The target is an ABC transporter family protein from Pseudomonadota: MIPALQTKGLSKSFGGFKANTDIGLSVAPGARHALIGPNGAGKTTFINLLTGVLPVTSGTIALHGEDVTGVSQQGRVRRGMARTYQINQLFATLTPIEALSLAIAERQGSGARWWGRVGTDSAVIDEAEALLKAMKLGGSMTRRTDTLPYGKQRLLELALGMACKPRLLLLDEPAAGVPEDERHDVLDSVAALPDDVTVLLIEHDMELVFSFADRISVLVQGALFAEGSVDEIAGDPRVKAVYLGEDALA

The starting binder is a nanobody: EVQLVESGGGLVQPGGSLRLSCAASGFTFSSYWMSWVRQAPGKGLEWVATINQDGSEKDYVDSVKGRFTISRDNAKKSLYLQMNSLRAEDTAVYYCARLNIDTAGIDYRGQGTLVTVSS

Predicted structure:
Amino acid sequence: MIPALQTKGLSKSFGGFKANTDIGLSVAPGARHALIGPNGAGKTTFINLLTGVLPVTSGTIALHGEDVTGVSQQGRVRRGMARTYQINQLFATLTPIEALSLAIAERQGSGARWWGRVGTDSAVIDEAEALLKAMKLGGSMTRRTDTLPYGKQRLLELALGMACKPRLLLLDEPAAGVPEDERHDVLDSVAALPDDVTVLLIEHDMELVFSFADRISVLVQGALFAEGSVDEIAGDPRVKAVYLGEDALA
Amino acid sequence: EVQLVESGGGLVQPGGSLRLSCAASGFTFSSYWMSWVRQAPGKGLEWVATINQDGSEKDYVDSVKGRFTISRDNAKKSLYLQMNSLRAEDTAVYYCARLNIDTAGIDYRGQGTLVTVSS
Repeated sequence: MIPALQTKGLSKSFGGFKANTDIGLSVAPGARHALIGPNGAGKTTFINLLTGVLPVTSGTIALHGEDVTGVSQQGRVRRGMARTYQINQLFATLTPIEALSLAIAERQGSGARWWGRVGTDSAVIDEAEALLKAMKLGGSMTRRTDTLPYGKQRLLELALGMACKPRLLLLDEPAAGVPEDERHDVLDSVAALPDDVTVLLIEHDMELVFSFADRISVLVQGALFAEGSVDEIAGDPRVKAVYLGEDALA
Repeated sequence: EVQLVESGGGLVQPGGSLRLSCAASGFTFSSYWMSWVRQAPGKGLEWVATINQDGSEKDYVDSVKGRFTISRDNAKKSLYLQMNSLRAEDTAVYYCARLNIDTAGIDYRGQGTLVTVSS
């Protein structure tokens, strides 16, 4: 079976500094694969290499068997790779329905521009509403995003990623900073993602990881430290020691 | 707040030696890779040397190999650069830099210390 995502010898360095070292990761189609590690493990650099935000120093990235190592960020998106969006100042002033409508229209390209010149396409609005309702944002779709509770902002980021109709979705810390009373909706929405979408979850939150993932890779100091099933990783004393040491230092 | 304070620069004749020091504060020093970088007059920033958390891995730009030695003392939260057999082309402002694994580069550097190698 051809992996949905495969990296071989993936490395990023700066003058001898090894931010990521020789990372070989294989994510099966339809998998719920988690990449975890303590803060400073190099997870952000790894996802930036996958998306093309940072160029690799060496190694390769393949998306559904196609080498995309030299392909632009936009080219990887067109090939079905999406990453959850970070709400920035531009999107923060939009309503959720506006933000999703913009993302959906961008996916559809210039053809929709010609036919929808005088107004908003009703099919785009309908799709945006459906996504918002699926993410439990139906009651918030006309409020400015920056007025929403943090958990709802995370749900909007998830919806924006799904608006790309991805084959592979990179979830970048969807539960990070979510208050306890808002976590239920985030966890449920991640669990409800369509089975035909391959998901690579980058997280520090172990409740989400253990409830969602079928396979876990652990990154420490920029390199793969361990990999296995949820039960194998949950019971691995080496993994516990890495996270216990981080907590003790905090 | 993260602070990196370099010292030990000065005027030295070709073939001479200097030892640069960098005092670190405001972060867990032993948890970070550290680097020396330099900027010659009118030129861009050049990487000189890098050292990992416990000092077990060190790397240098080719032009300084065999002449410069990077070291660290985690108990004193200090980074060092021993510079031997100095040449005119080593003249530069030398900066102590903290490396960030998530940005794959420098996130903080000090104000620098000037090294001048001249007859």

On the target, the site spans a strand and loop segment from F14 to A19, a glycine-rich loop around G40 that leads into a helix at K43 to T45, and a loop around Q221. The nanobody meets the first segment with W33, W47, T50, E57, D59, L99 and I106. Its CDR3 loop places I101 between all three regions and D102 at the helix.

Both chains are numbered sequentially, with no antibody scheme. Every structure here is predicted, and every change in binding is computed rather than measured. Each candidate makes replacements in the best design so far and is compared with it.

Q: Binder W33 rests on target F17 and K18, and binder L99 on target F14 and F17. Does a candidate with W to P at position 33 and L to T at position 99 bind less well than the start?

A: Yes, it is predicted to bind far less well, and no reliable pose emerges. Shrinking both side chains probably uncovers the target's phenylalanines, and proline may also distort the backbone.

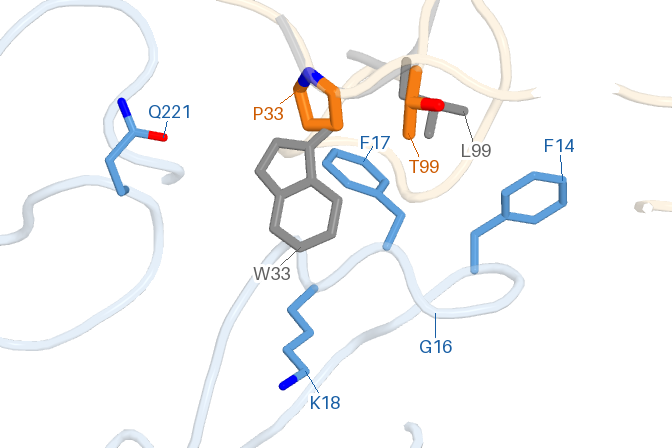
W33P and L99T are overlaid on the earlier pose near target F14, F17 and K18, with old side chains gray, new ones orange and target residues blue. In every panel, a dashed line is a polar contact in that particular model; the discussion ignores those that don't recur across predictions.

Q: Binder I101 touches target F17, A19, G40, G42 and Q221, and its backbone hydrogen-bonds to T45. Say we change I to Y at position 101. Gain, loss, or no real change?

A: A large predicted gain, making this the best design so far. Tyrosine keeps the backbone bond and trades target G40 and G42 for A41 and G222, while binder D102 gains a hydrogen bond to the target's G40 backbone. The longer, flat side chain probably fills the space between target F17 and the Q221 loop better.

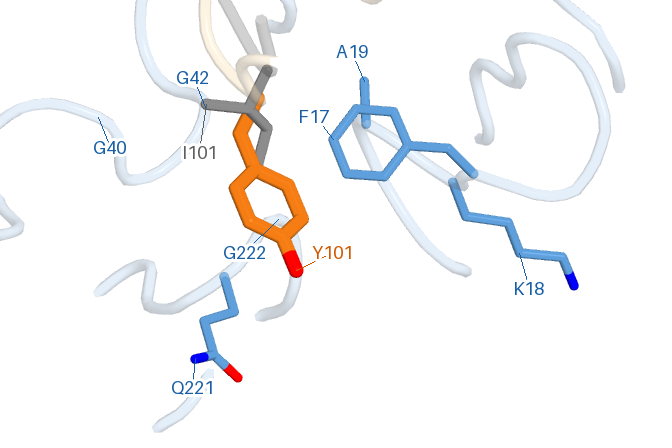
I101Y is shown among target F17, A19, Q221 and G222.

Q: Binder W33 lies against target F17, and binder D102 hydrogen-bonds to the backbone of target G40, G42, K43 and T44. What happens with W to Y at position 33 and D to N at position 102?

A: Predicted binding deteriorates. Y33 still meets target F17, but N102 loses the bond to G40. Backbone NH groups at the start of a helix suit a negative charge, so a neutral amide may fit less well, though the smaller ring at 33 could also contribute.

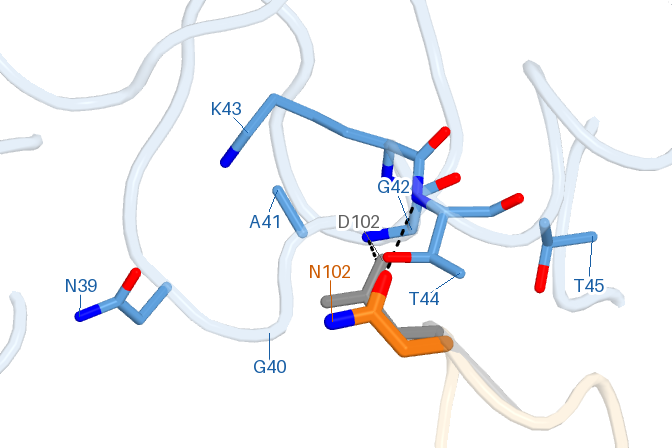
D102N is shown beside target N39 through T45.

Q: Binder T28 only grazes target A250. Does a candidate with T to S at position 28 bind less well?

A: No, it is predicted to bind about as well, and is not kept. Serine makes no lasting target contact, and the missing methyl group probably matters little at this edge.

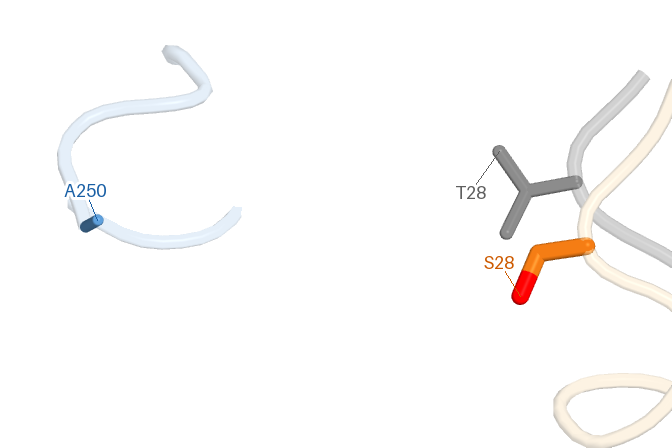
T28S is shown with target A250.

Q: Binder S31 brushes target L249, while binder L99 sits against target F14 and F17. Say we change S to Y at position 31 and L to N at position 99. Gain, loss, or no real change?

A: No real change is predicted, so neither is carried forward. Y31 lies on target E246 and L249 and hydrogen-bonds to the E246 backbone, while N99 keeps F17 but loses F14. The effects may cancel, or both may be small.

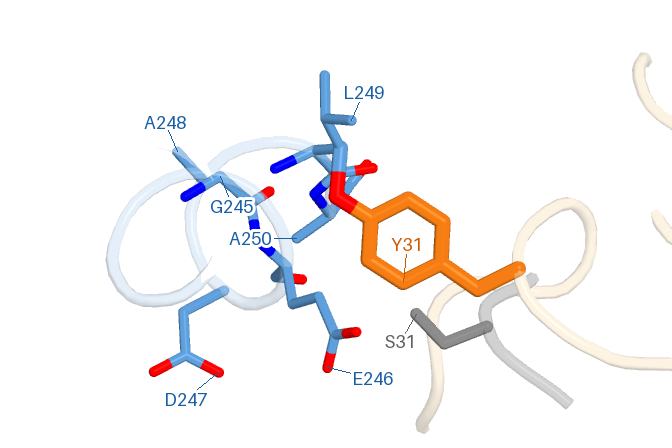
S31Y is shown near target E246 and L249.

Q: Binder Y101 contacts target F17, A19, A41, Q221 and G222. What happens with Y to L at position 101?

A: Predicted binding deteriorates sharply, and the binder has no dependable placement. This single replacement suggests that hydrophobicity alone is not enough, since leucine lacks tyrosine's reach, flat ring and hydroxyl.

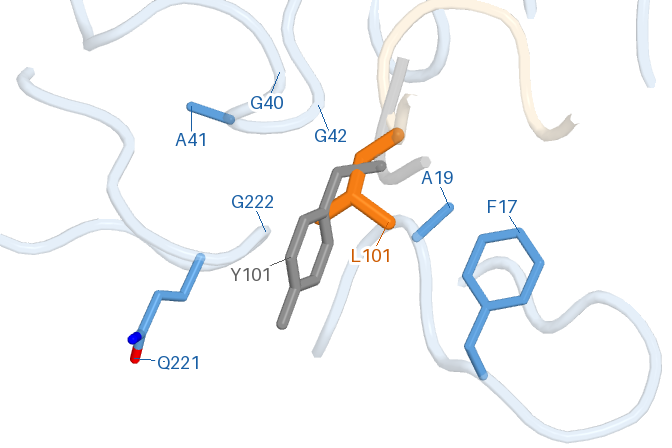
Y101L is shown among target F17, A19, Q221 and G222.

Q: Binder Y101 spans target F17 and the Q221 loop, and binder G105 lightly touches target F14 and F17. Does a candidate with Y to E at position 101 and G to I at position 105 bind less well?

A: Yes, far less well in the prediction, with no trustworthy pose to inspect. A charge probably substitutes poorly for the ring, and isoleucine may crowd or stiffen CDR3, but the effects cannot be separated.

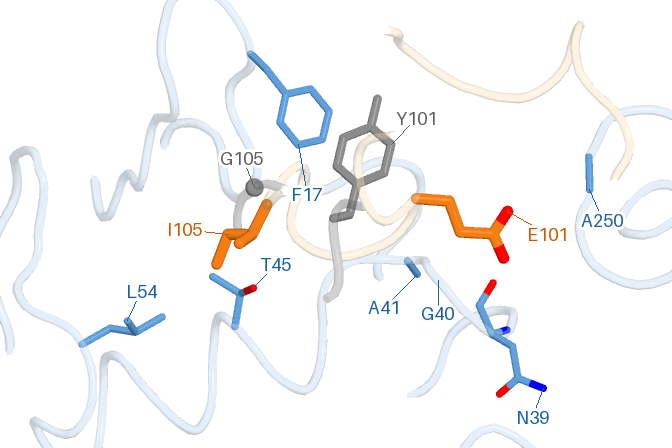
Y101E and G105I are overlaid on the earlier pose near target F17, G40, T45 and L54.

Q: Binder N52 has no consistent target contact, while Y101 lies against target F17, A19 and the Q221 loop. Say we change N to D at position 52 and Y to F at position 101. Gain, loss, or no real change?

A: A large predicted loss. The pose is uncertain, so contacts cannot explain it. The missing hydroxyl, the new charge at 52, or both may be responsible.

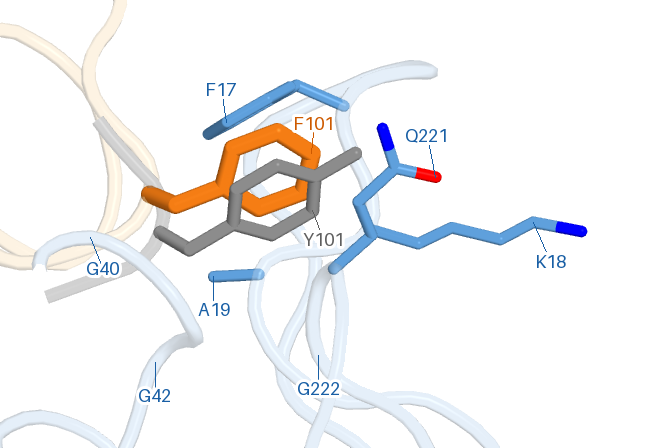
Y101F is shown with target F17, A19, Q221 and G222.

Q: Binder Y101 reaches from target F17 to G222, and binder D102 bonds to the target backbone around G42. What happens with Y to S at position 101 and D to Y at position 102?

A: Binding is expected to deteriorate greatly, and no convincing pose appears. Serine probably leaves a gap, while tyrosine puts a bulky, neutral ring where a small carboxylate fits.

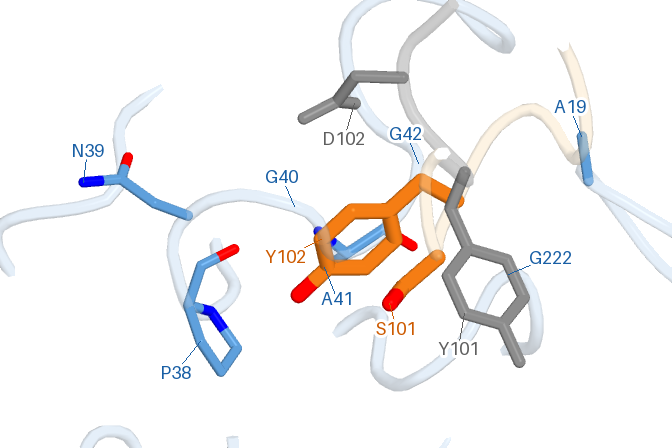
Y101S and D102Y are overlaid on the earlier pose near target A19, G40, G42 and G222.

Q: Binder S31 skims target L249, and binder A104 rests on target T45, bonding to it through its own backbone. Does a candidate with S to L at position 31 and A to V at position 104 bind less well?

A: Yes, predicted binding is far weaker. L31 settles against target L249, while V104 meets K12 and L54 instead of T45. The branched side chain may push CDR3 off the helix, although valine is not tested alone.

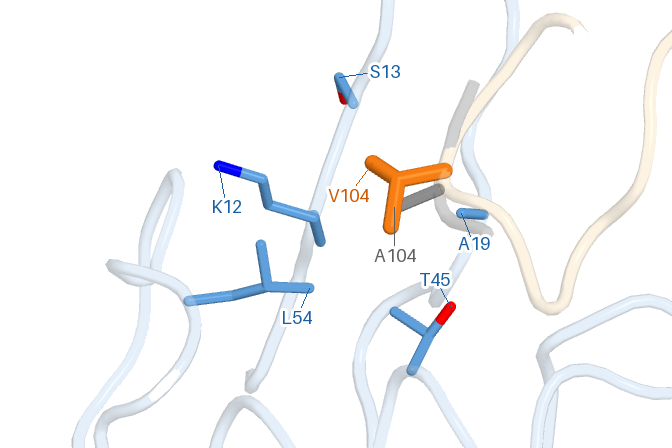
A104V is shown near target K12, T45 and L54.

Q: Binder Y101 touches target F17, A19, A41, Q221 and G222, while binder T103 hardly reaches target T45. Say we change Y to M at position 101 and T to L at position 103. Gain, loss, or no real change?

A: A large computed loss, despite a regained salt bridge from binder E57 to target K18. M101 loses target A41 and G222, while L103 remains marginal. The missing ring is a plausible cause, though an effect of L103 is not excluded.

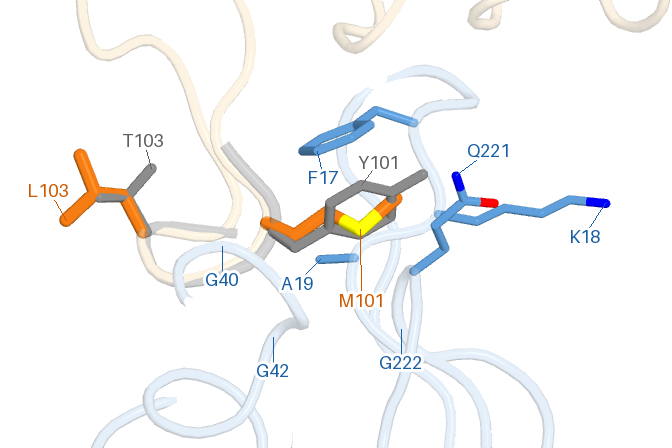
Y101M and T103L are shown with target F17, A19, Q221 and G222.

Q: Binder T50 makes only glancing contact with target G16 and F17, as binder N100 does with target F17 and G40. What happens with T to D at position 50 and N to S at position 100?

A: Predicted binding improves, and both replacements join Y101 in the best design so far. D50 sits against target G16 and hydrogen-bonds to its backbone, while S100 just brushes F17 and A19. Glycine leaves its backbone accessible to a carboxylate, which may explain the gain, but serine could contribute too.

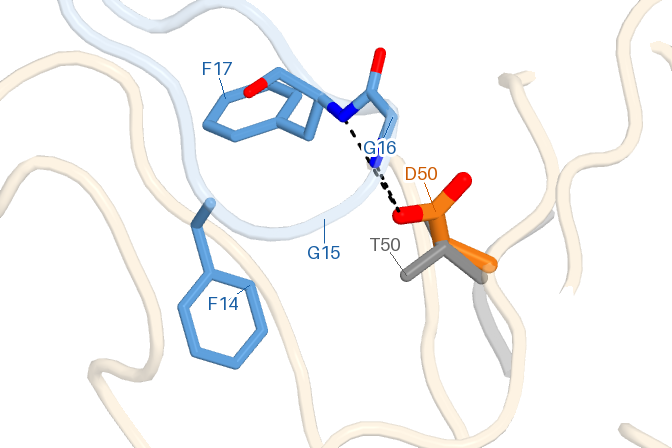
T50D is shown beside target F14 through F17.

Q: Binder D102 bonds to the backbone of target G40, G42, K43 and T44, and binder A104 lies on target T45. Does a candidate with D to E at position 102 and A to L at position 104 bind less well?

A: Yes, it is modelled as binding far less well, without a settled pose. The charge is preserved but both side chains grow, which suggests that room near the helix is limited.

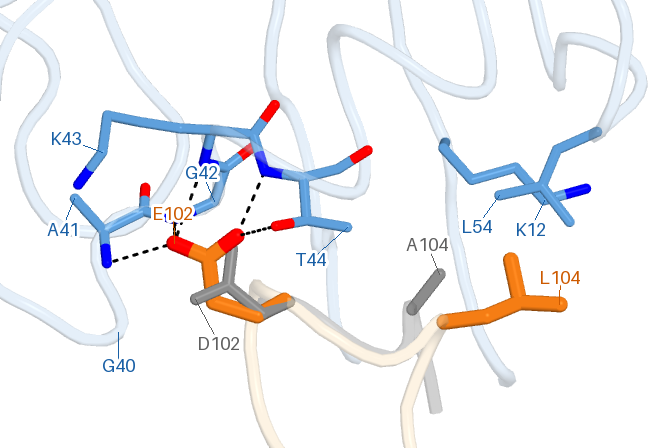
D102E and A104L are shown near target K12, G40 through T44, and L54.

Q: Binder Y101 now contacts target F17, A19, Q221 and G222, and binder T103 grazes target T45. Say we change Y to F at position 101 and T to L at position 103. Gain, loss, or no real change?

A: A predicted loss. Both new residues keep the same contacts, which leaves the result unexplained. The drop is milder than with methionine and the same L103, hinting that the ring helps, although the parent designs differ.

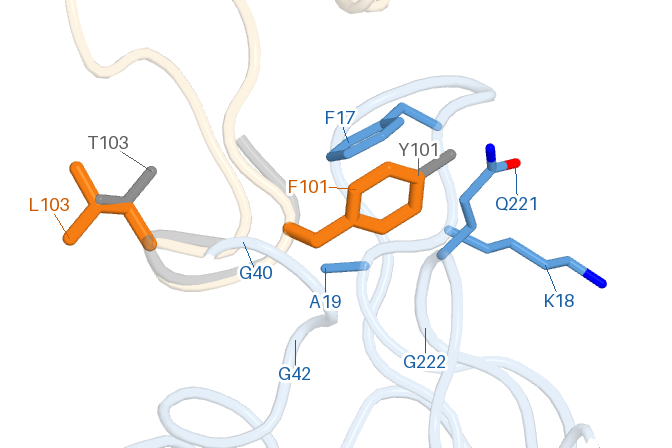
Y101F and T103L are shown with target F17, A19, Q221 and G222.

Q: Binder D50 bonds to the backbone of target G16, and binder D102 to that of the glycine-rich loop and helix. What happens with D to T at position 50 and D to A at position 102?

A: Predicted binding deteriorates steeply. T50 bonds to target G15 instead, A102 keeps only its backbone bond to target T45, and binder A104 loses its own bond to T45. Removing the carboxylate at 102 probably loosens CDR3, though position 50 may share the cost.

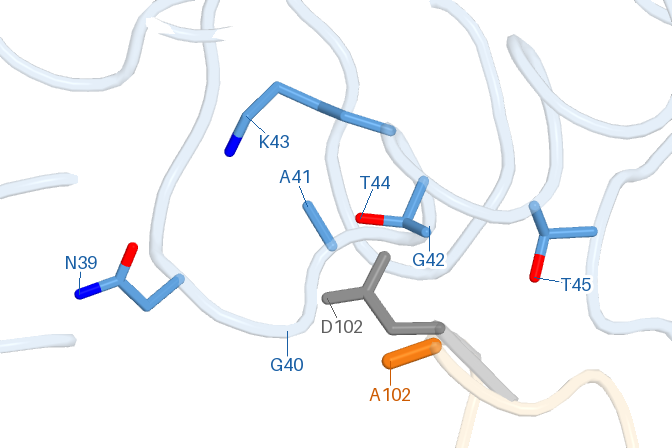
D102A is shown beside target N39 through T45.

The best design overall carries T to D at position 50, N to S at position 100 and I to Y at position 101, and is predicted to bind far better than the start, with a confidently modelled interface: EVQLVESGGGLVQPGGSLRLSCAASGFTFSSYWMSWVRQAPGKGLEWVADINQDGSEKDYVDSVKGRFTISRDNAKKSLYLQMNSLRAEDTAVYYCARLSYDTAGIDYRGQGTLVTVSS

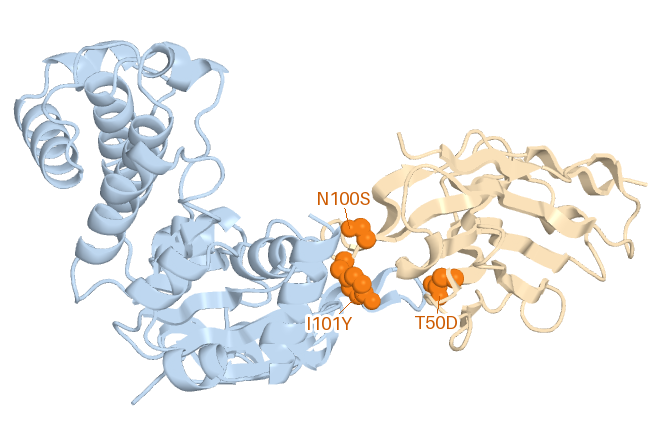
The whole complex shows the target in pale blue and the binder in pale orange, with side chains that differ from the start as orange spheres.

The predictions favor a binder anchored through CDR3. Tyrosine at position 101, lying across target F17, A19, Q221 and G222, has the clearest support because single replacements isolate it. Paired replacements suggest a short, negative side chain at 102 for the backbone leading into the target's helix, and a small one at 104 against target T45.

Around that anchor, the favored design covers target F14 to F17 with the aromatic and aliphatic side chains of binder W33, V37, W47, L99 and I106. Aspartate at 50, favored together with serine at 100, adds a bond to the target's G16 backbone. Binder position 28 tolerates serine, and Y31 with N99 is about neutral. The predictions argue against giving up tyrosine at 101, and against combinations that neutralize or lengthen 102, enlarge 104 or replace the tryptophan at 33.